The target was a cupin type-2 domain-containing protein from Caulobacteraceae.

Target sequence: MTRHVVPANELDWDAAFRGRHPFNPASEMSMIRLGEMTGLKRLGVNLIRIPPGKESFIPHAHTVEEEMVFVIEGAGAVVLDGVSHPIGPGDYVGFPTDGVVHNLVNTGESDLLYLTVGERARAEVADMPTIGKTTIFRNNRMTLFGPDGIEELSAEEWFARMQIGPPPER

Starting minibinder: VKIDPKEMNPYWKKFMKQLIKLAIADDDDAEGVVVDDTTDDDDYLLKLFRKRSGFIFRVLHELLIS

Predicted complex (target, then binder):
């Protein structure tokens, strides 16, 4: 059954995905996948929560999928091609597919909460310049290219590297 | 790197069940496959997860570069 409305008071952050980007130890985020919950096929629509001092993902650039961020709560920065730009509640950031490398950082003392919308293309090439690696998503598979060669990890192997679970104590 | 089903943490298992439920709902040929909160056989869950790898990779893509 497709639902169309997700009431804000029904959001369950304890049931949300929680993990990190496998190639960035500073990453930690929780995600509620609103688009998936409401049957969207062409748009990824997510609420993301980043703890203080943590990063959303890894600095990366999209080839195909446009993306946007709208900040709801907290204080942070968007890092664009290595340059930090402060962002806070009500701010909008757009990521065209012009090669801009982006990542979000929580610079505040409370959670950074934002809405993100991105395309769900059938294929994507994403560059991670800070580690010299590139992911190719196509035909529902993910290939990792880097200086050490080509890897095709299984889905469970990718998820294992994301350290899904509660944050470490302290 | 391989996942040992007996070493999966409870948060990963809960998330895996949610993904399997979504993948089954998206697959017209999955009639009669049941996964709910009481489904706790790790080998069975991992088998279902691997069978739905195409859908799972689409989710993974969003989680890695969203």
């Amino acid at each position: 059954m497709t639902r169309h409305v997700v009431p804000a008071n029904e959001l369950d952050w304890d049931a949300a995905f929680r993990g990190r980007h496998p190639f960035n130890p500073a990453s930690e985020m929780s995600m509620i996948r609103l688009g998936e919950m409401t049957g969207l096929k062409r748009l990824g629509v997510n609420l993301i929560r980043i703890p203080p001092g943590k990063e959303s993902f890894i600095p990366h650039a999209h080839t195909v999928e446009e993306e946007m961020v709208f900040v709801i709560e907290g204080a942070g920065a968007v890092v664009l091609d290595g340059v930090s730009h402060p962002i806070g509640p009500g701010d909008y950031v757009g990521f065209p597919t012009d090669g801009v490398v982006h990542n979000l950082v929580n610079t505040g003392e409370s959670d950074l909460l934002y809405l993100t919308v991105g395309e769900r293309a059938r294929a994507e090439v994403a560059d991670m310049p800070t580690i010299g690696k590139t992911t190719i998503f196509r035909n529902n598979r993910m290939t990792l290219f880097g200086p050490d060669g080509i890897e095709e990890l299984s889905a469970e192997e990718w998820f294992a590297r994301m350290q899904i679970g509660p944050p470490p104590e302290r | 790197v391989k996942i040992d089903p007996k070493e999966m943490n409870p948060y990963w298992k809960k998330f895996m069940k949610q993904l399997i439920k979504l993948a089954i709902a998206d697959d017209d040929d999955a009639e009669g496959v049941v996964v709910d909160d009481t489904t706790d056989d790790d080998d069975y869950l991992l088998k279902l997860f691997r069978k739905r790898s195409g859908f799972i990779f689409r989710v993974l893509h969003e989680l890695l570069i969203s």

Every structure and effect reported here rests on computed predictions, not measurements.

## Variant 1: G54H and R58V

In helix 2 of the starting binder, Gly54 grazed target Asn140. Binder Arg58 lay against target Phe137 and the like-charged Arg120, and hydrogen-bonded to the Ala121 backbone. G54H with R58V yielded a binder predicted to grip less firmly than the start, which remained the current lead. The variant could not be placed reliably. Any relief of charge repulsion was apparently outweighed by lost arginine contacts or added bulk at position 54.

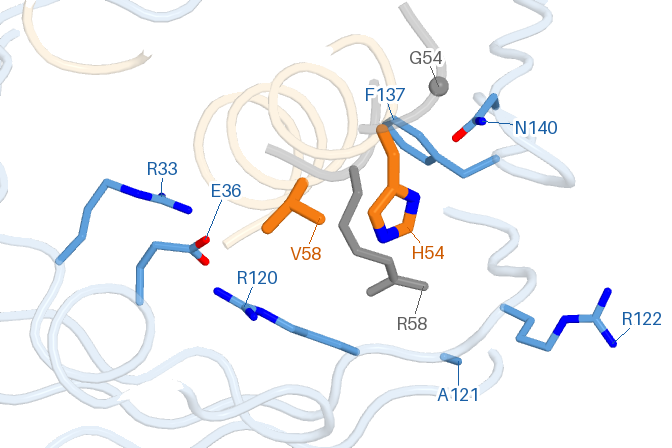
R58V and G54H near target Arg120, Phe137 and Asn140, with old side chains gray, new ones orange and target residues blue. Here and below, any dashes link polar atoms that lie close in one sampled model; the text counts only contacts that most of the models share.

## Variant 2: K14W and L64H

Binder Lys14, in helix 1, touched target Ala15. Leu64, in helix 2, sat among target Pro22, Trp158 and Met162, its backbone hydrogen-bonded to His21. After K14W and L64H, the binder showed a loss in predicted affinity, and neither was kept. Its binding position was uncertain. A polar histidine may have suited those nonpolar neighbors poorly, though the tryptophan could also have contributed.

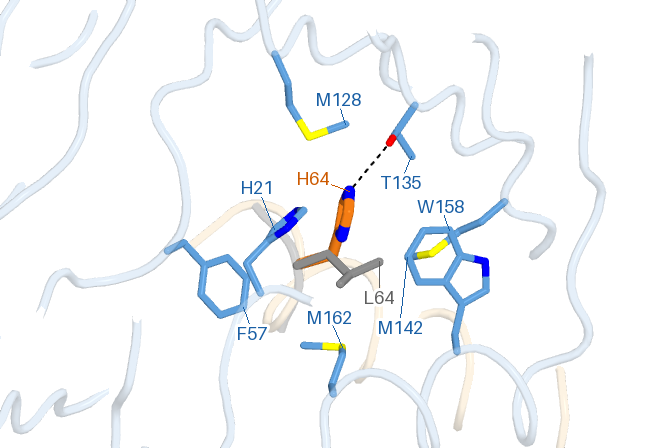
L64H beside target His21, Trp158 and Met162.

## Variant 3: L22F, F57I and R58F

Leu22, in binder helix 1, skimmed target Arg33 and Glu36. In helix 2, binder Phe57 contacted target Asn140, Arg141, Met142, Ser154 and Ala155, while Arg58 met target Arg120 and Phe137. With L22F, F57I and R58F, the binder ended up binding worse in the prediction, so the current lead stood. No dependable structure emerged to show which change in shape or charge mattered.

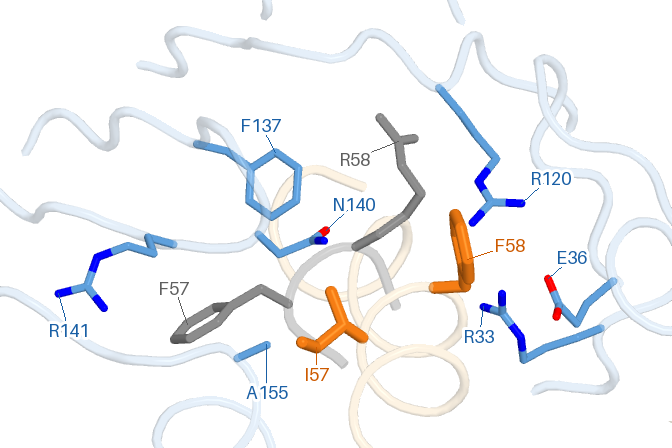
F57I and R58F with target Arg120, Phe137, Asn140 and Ala155.

## Variant 4: I3L and F49Y

Ile3, in the binder's opening loop, touched target Glu156 and Ala160. Phe49, in helix 2, rested on Ala155, Glu156 and Phe159 of the same target helix. I3L with F49Y gave a weaker modelled grip than the current lead, and the pair was dropped. The new contacts were unresolved, leaving either the shifted branch or the added hydroxyl as a possible cause.

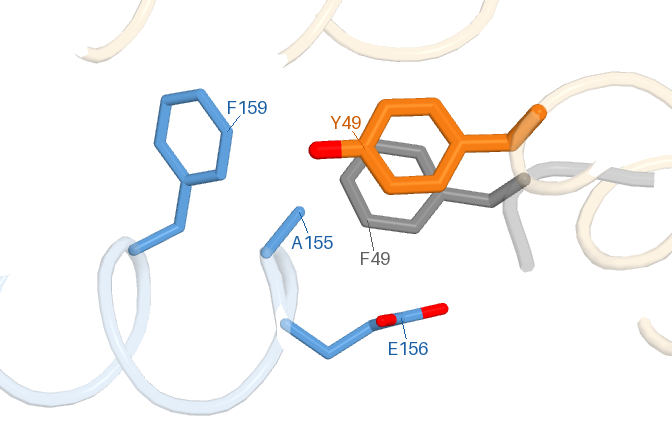
F49Y against target Ala155, Glu156 and Phe159.

## Variant 5: Y11L and L64F

Tyr11, in binder helix 1, covered target Gly165, and binder Leu64 nestled against target Pro22, Trp158 and Met162. After Y11L and L64F, computed affinity fell below the current lead's, and both were set aside. The complex was poorly defined. Phenylalanine may have been too bulky at position 64, or leucine may have covered the target loop less well than a ring.

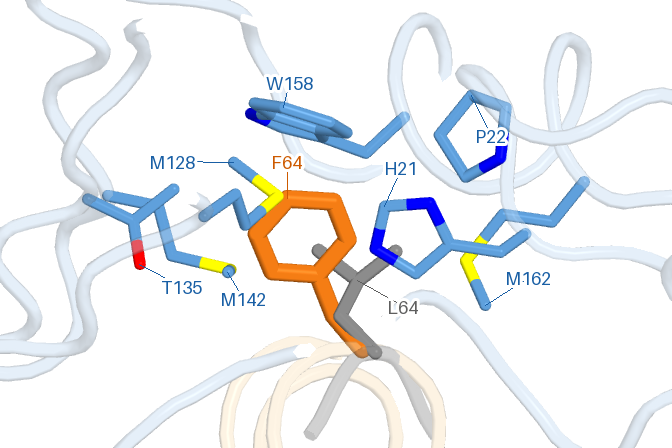
L64F among target Pro22, Trp158 and Met162.

## Variant 6: D26T and R58D

Asp26, in binder helix 1, formed a salt bridge with target Lys41, while binder Arg58 lay close to target Arg120. As for D26T with R58D, predicted binding ended up worse, and the current lead stayed. No trustworthy arrangement showed whether Asp58 paired with that arginine. Losing the salt bridge or the long Arg58 side chain may have cost more than charge reversal offered.

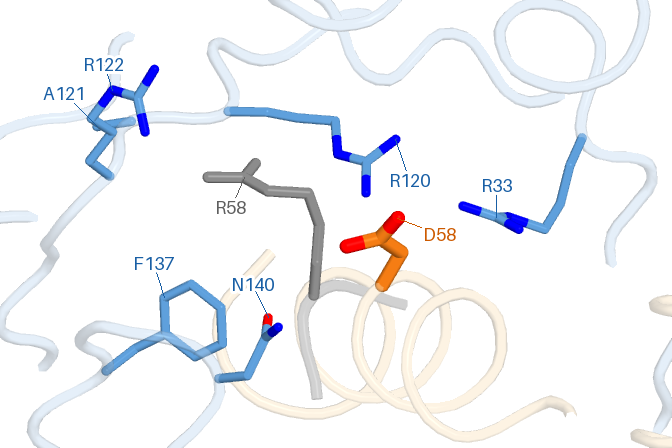
R58D near target Arg120, Ala121 and Phe137.

## Variant 7: H61N, E62H and I65T

Late in helix 2, binder His61 hydrogen-bonded to target Glu65 and touched Glu124, Phe137 and Met142. Binder Glu62 made a salt bridge to target Arg33 and a hydrogen bond to Asn46. Ile65, in the binder's tail, met target His60, His62 and Ala126. H61N, E62H and I65T yielded a binder expected to hold less firmly, and none was retained. Its placement was unclear, but disrupted polar pairing and reduced nonpolar surface were both plausible costs.

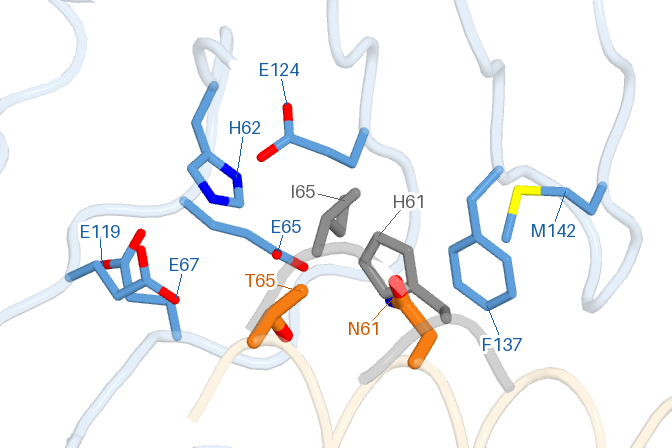
H61N and I65T laid onto the earlier design's pose, near target His62, Glu65 and Phe137.

## Variant 8: F49Y

F49Y was tested alone, adding a hydroxyl to the binder ring that lay on target Ala155, Glu156 and Phe159. After this substitution, the binder lost predicted affinity relative to the current lead, which kept Phe49. No reliable contacts could be read, though burying a polar group may have been unfavorable. This change could account for variant 4 without any harm from I3L.

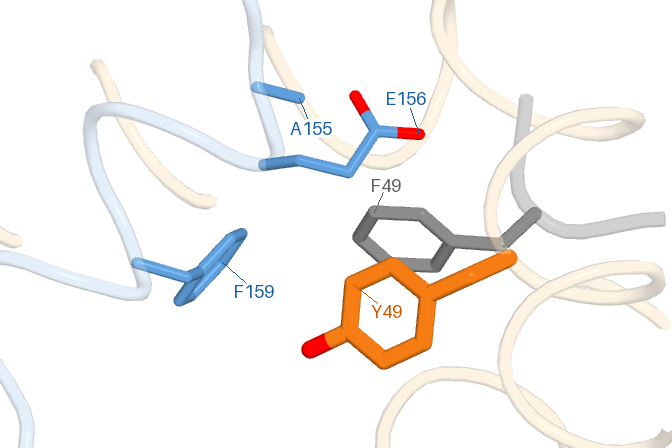
F49Y beside target Ala155, Glu156 and Phe159.

## Variant 9: F57Y and L60P

Binder Phe57 lay by target Met142 and Ala155, and Leu60, a turn further along helix 2, pressed against target Trp158 and Phe159. With F57Y and L60P, modelled binding ended up worse, and both were discarded. The prediction settled on no clear complex. Proline lacks the backbone hydrogen a helix needs and may have distorted it, but the tyrosine's effect was not separated.

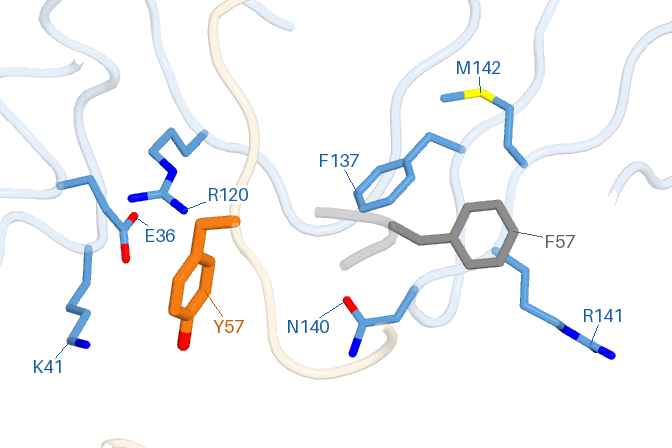
F57Y superimposed on the earlier design's pose, with target Asn140, Arg141 and Met142.

## Variant 10: Q18H

Gln18, in binder helix 1, made only glancing contact with target Ala15. Q18H yielded a binder predicted to grip less firmly than the current lead and was not adopted. The variant's position was uncertain, and so marginal an original contact did not explain the loss.

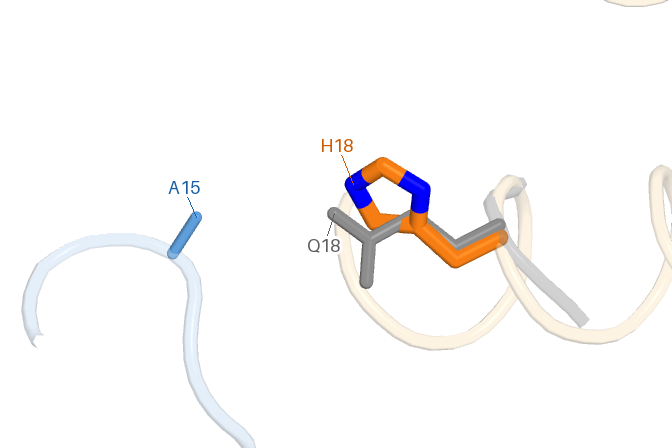
Q18H laid onto the earlier design's pose, with target Ala15.

## Variant 11: L60K

L60K replaced the binder leucine that touched target Trp158 and Phe159. After the substitution, the binder showed lower computed affinity, so Leu60 stayed. Although the lysine could not be located with confidence, burying a charge against this aromatic surface was a likely penalty.

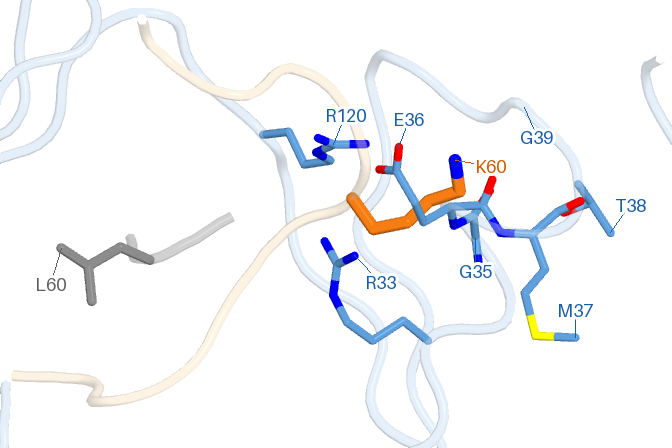
L60K overlaid on the earlier design's pose, with target Arg33, Glu36 and Arg120.

## Variant 12: L22I and I56P

Binder Leu22 lay just within reach of target Arg33 and Glu36, and Ile56, in helix 2, leaned on target Ala155 and Phe159. As for L22I with I56P, the binder was predicted to bind worse, leaving the current lead unchanged. No credible interface emerged. Helix disruption by proline again seemed plausible, although L22I could have shared the cost.

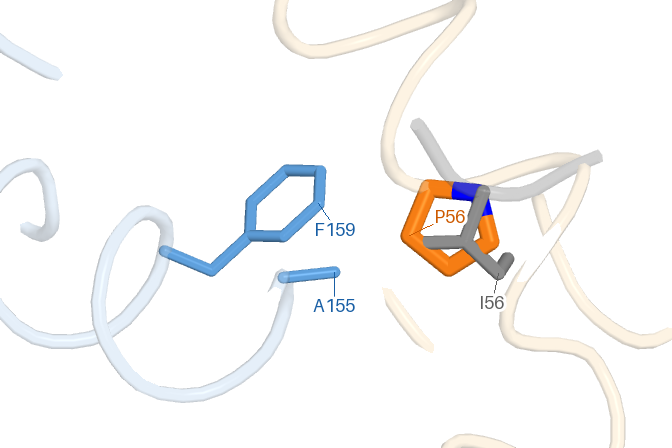
I56P near target Ala155 and Phe159.

## Variant 13: Y11V, F15M and L60E

In binder helix 1, Tyr11 touched target Gly165, and Phe15 met target Phe17 and Phe159. Binder Leu60 contacted target Trp158 and Phe159. Y11V, F15M and L60E produced a looser predicted grip and were not carried forward. The geometry was unresolved. The result fit the idea that position 60 tolerated charge poorly, but the loss of aromatic rings in helix 1 could also have mattered.

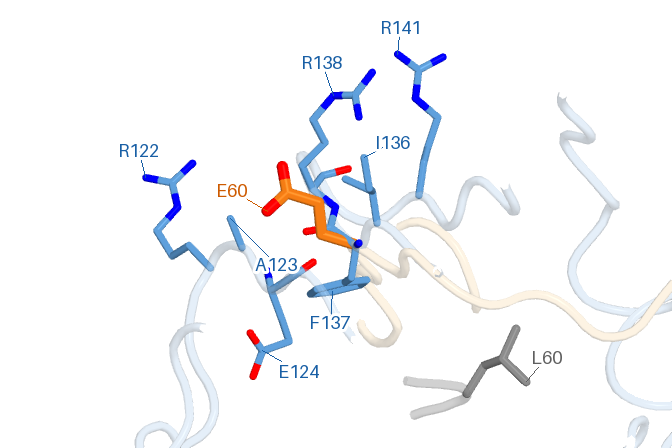
L60E laid onto the earlier design's pose, with target Arg122, Glu124 and Phe137.

## Variant 14: F57M

F57M put a flexible thioether in place of the binder ring that contacted target Asn140, Arg141, Met142, Ser154 and Ala155. After this substitution, the binder showed a large gain in predicted affinity and became the current lead.

Met57 kept those neighbors and also reached target Trp158. Elsewhere, binder Met8 gained contact with target Phe159 and Ala160, and binder Met16 with Phe159. Binder Asn9 lost its hydrogen bond to the target Ile164 backbone, and binder Ile56 eased away from target Ala155 and Phe159. A slender, unbranched chain probably fit where the rigid ring could not, letting the binder settle differently. Isoleucine and tyrosine lack that flexibility, though neither had been tested alone.

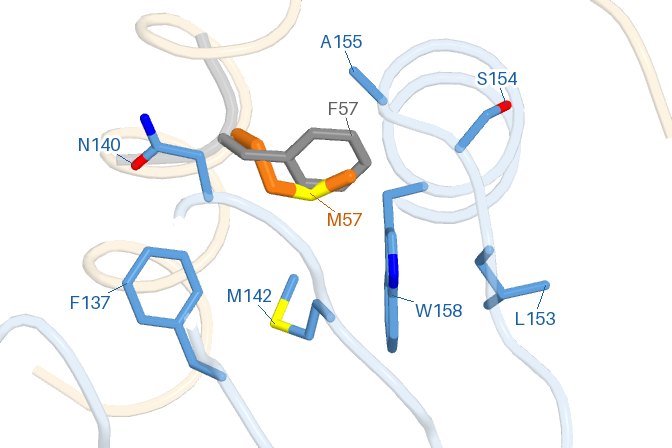
F57M among target Asn140, Met142, Ala155 and Trp158.

## Variant 15: Y11F, W12K and G54T

In helix 1 of the current lead, Tyr11 lay on target Gly165 and Pro166, and Trp12 on target Phe159. Binder Gly54 scarcely reached target Asn140. With Y11F, W12K and G54T, the binder ended up binding better in the prediction, and all three entered the current lead.

Phe11 added contact with target Ile164, and Thr54 rested against target Asn140. Lys12 hydrogen-bonded to the target backbone at Phe159, Ala160 and Met162, while lying along Phe159, Ala160 and Ile164. Binder Asn9 regained its hydrogen bond. Binder Ile65 reached target Met128 but lost backbone hydrogen bonds to His60 and His62, and binder Met8 left target Ala160. Lysine may have capped the exposed carbonyls at the end of the target helix, but no substitution could be credited alone.

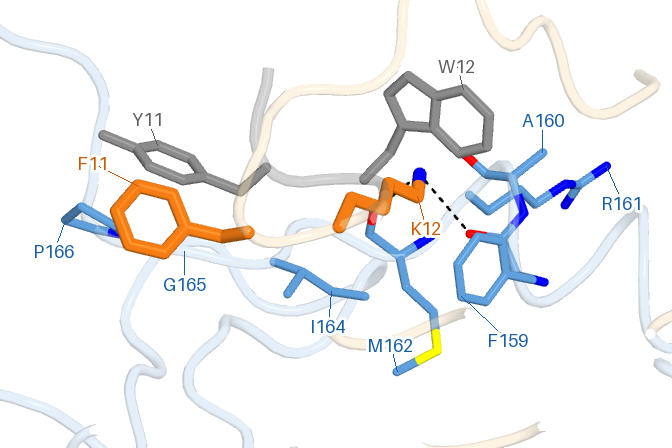
W12K and Y11F beside target Phe159, Ala160, Met162 and Ile164.

## Variant 16: V1N

Val1, at the binder's amino terminus, brushed target Glu156, Glu157 and Ala160. V1N yielded a binder expected to grip about as firmly as the current lead, which kept valine. Asn1 lay against target Glu157, a contact probably too peripheral to add much.

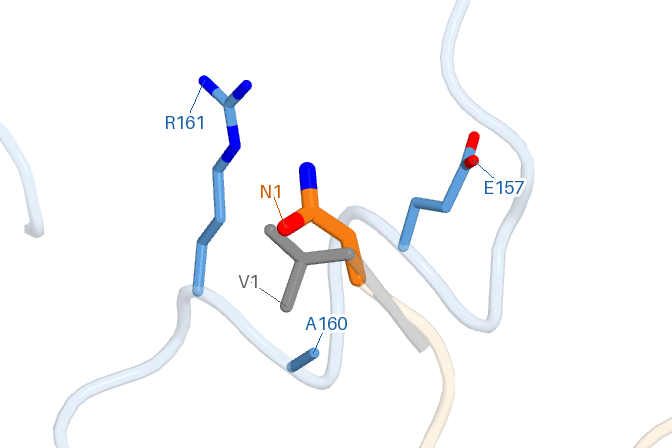
V1N near target Glu157, Ala160 and Arg161.

## Variant 17: L19V and I56Y

Leu19, in binder helix 1, contacted target Phe159, while binder Ile56 now only grazed target Ala155. After L19V and I56Y, the binder showed a large loss in computed affinity relative to the current lead, and both were rejected. No convincing placement was found. Valine may have fallen short of Phe159, or tyrosine may have crowded the target helix.

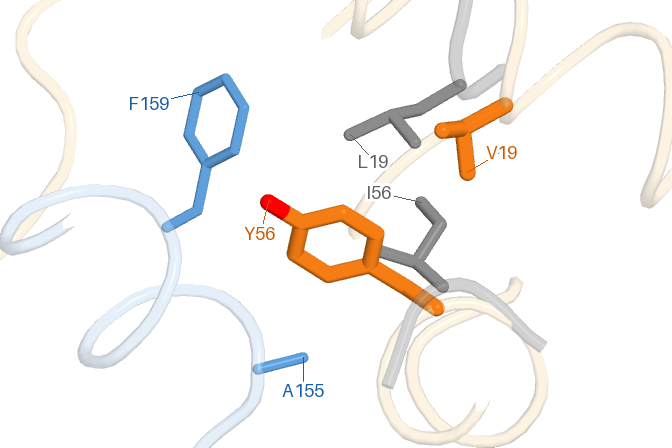
I56Y and L19V with target Ala155 and Phe159.

## Variant 18: M57F, R58I and E62Q

Binder Met57 sat against target Met142, Trp158 and their neighbors. Binder Arg58 still touched target Arg120, Ala121 and Phe137, and binder Glu62 formed salt bridges with target Arg33 and Arg120. As for M57F, R58I and E62Q, predicted binding ended up far worse, and the current lead held. The new contacts could not be established. Undoing F57M was a likely contributor, given variant 14, and losing the arginine contacts and salt bridges may have added to the cost.

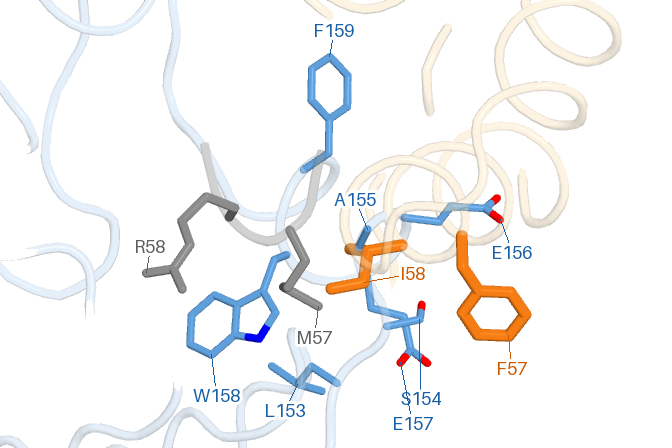
M57F and R58I overlaid on the earlier design's pose, with target Ser154, Ala155 and Trp158.

## Variant 19: I3L and I65F

Binder Ile3 touched target Glu156 and Phe159, with a backbone hydrogen bond to Glu156. At the binder's other end, Ile65 met target His62, Ala126 and Met128. I3L with I65F yielded a binder predicted to grip more firmly, and it became the current lead.

Leu3 kept the old contacts and added target Ala160. Phe65 lay against target His60, Ala126, Met128 and Thr135 and recovered the backbone hydrogen bond to His62, while binder Phe11 lost contact with target Ile164. The larger side chain at position 65 may have filled the space among the target's strands more fully, though its share was not separated from that of Leu3.

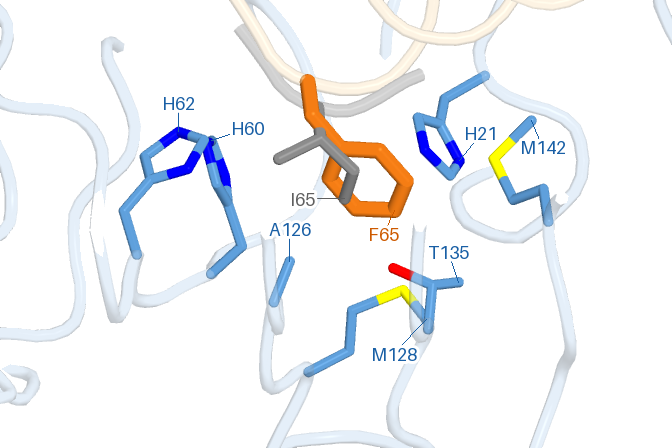
I65F among target His60, His62, Ala126, Met128 and Thr135.

## Overall design and target preferences

Variant 19 was the best design, with far stronger predicted binding than the start. It carried I3L, Y11F, W12K, G54T, F57M and I65F.

Final sequence: VKLDPKEMNPFKKKFMKQLIKLAIADDDDAEGVVVDDTTDDDDYLLKLFRKRSTFIMRVLHELLFS

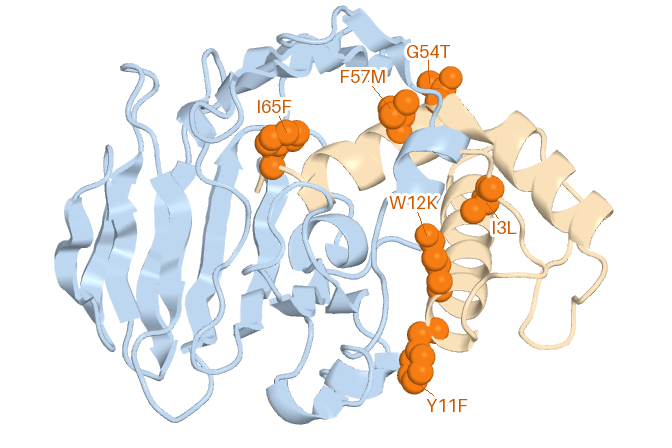
The final complex, with the target pale blue, the binder pale orange and side chains that differ from the start as orange spheres.

The predictions favored a nonpolar shell around target Phe159, supplied by binder Leu3, Met8, Phe15, Met16, Leu19, Phe49 and Leu60. The clearest single preference was for flexible methionine over phenylalanine at binder position 57, between target Met142 and Trp158. Binder Leu63 extended the nonpolar surface to target Phe17 and Met31, and binder Leu64 to target Pro22 and Trp158.

Grouped substitutions supported a lysine at binder position 12 to bond with the target backbone, phenylalanine at 11 over the adjoining loop, threonine at 54, and an aromatic ring at 65 against the target's strands. The favored design also kept salt bridges from binder Asp26, Arg50 and Glu62 to target Lys41, Glu156 and Arg33, respectively.

The predictions disfavored tyrosine at binder position 49, lysine at 60 and, for unclear reasons, histidine at 18, each tested alone. Prolines in helix 2 and replacements of binder Leu64 or Arg58 appeared only in combinations that lowered predicted affinity. That weaker evidence favored an unbroken helix with both residues retained, even though Arg58 sat near a like charge.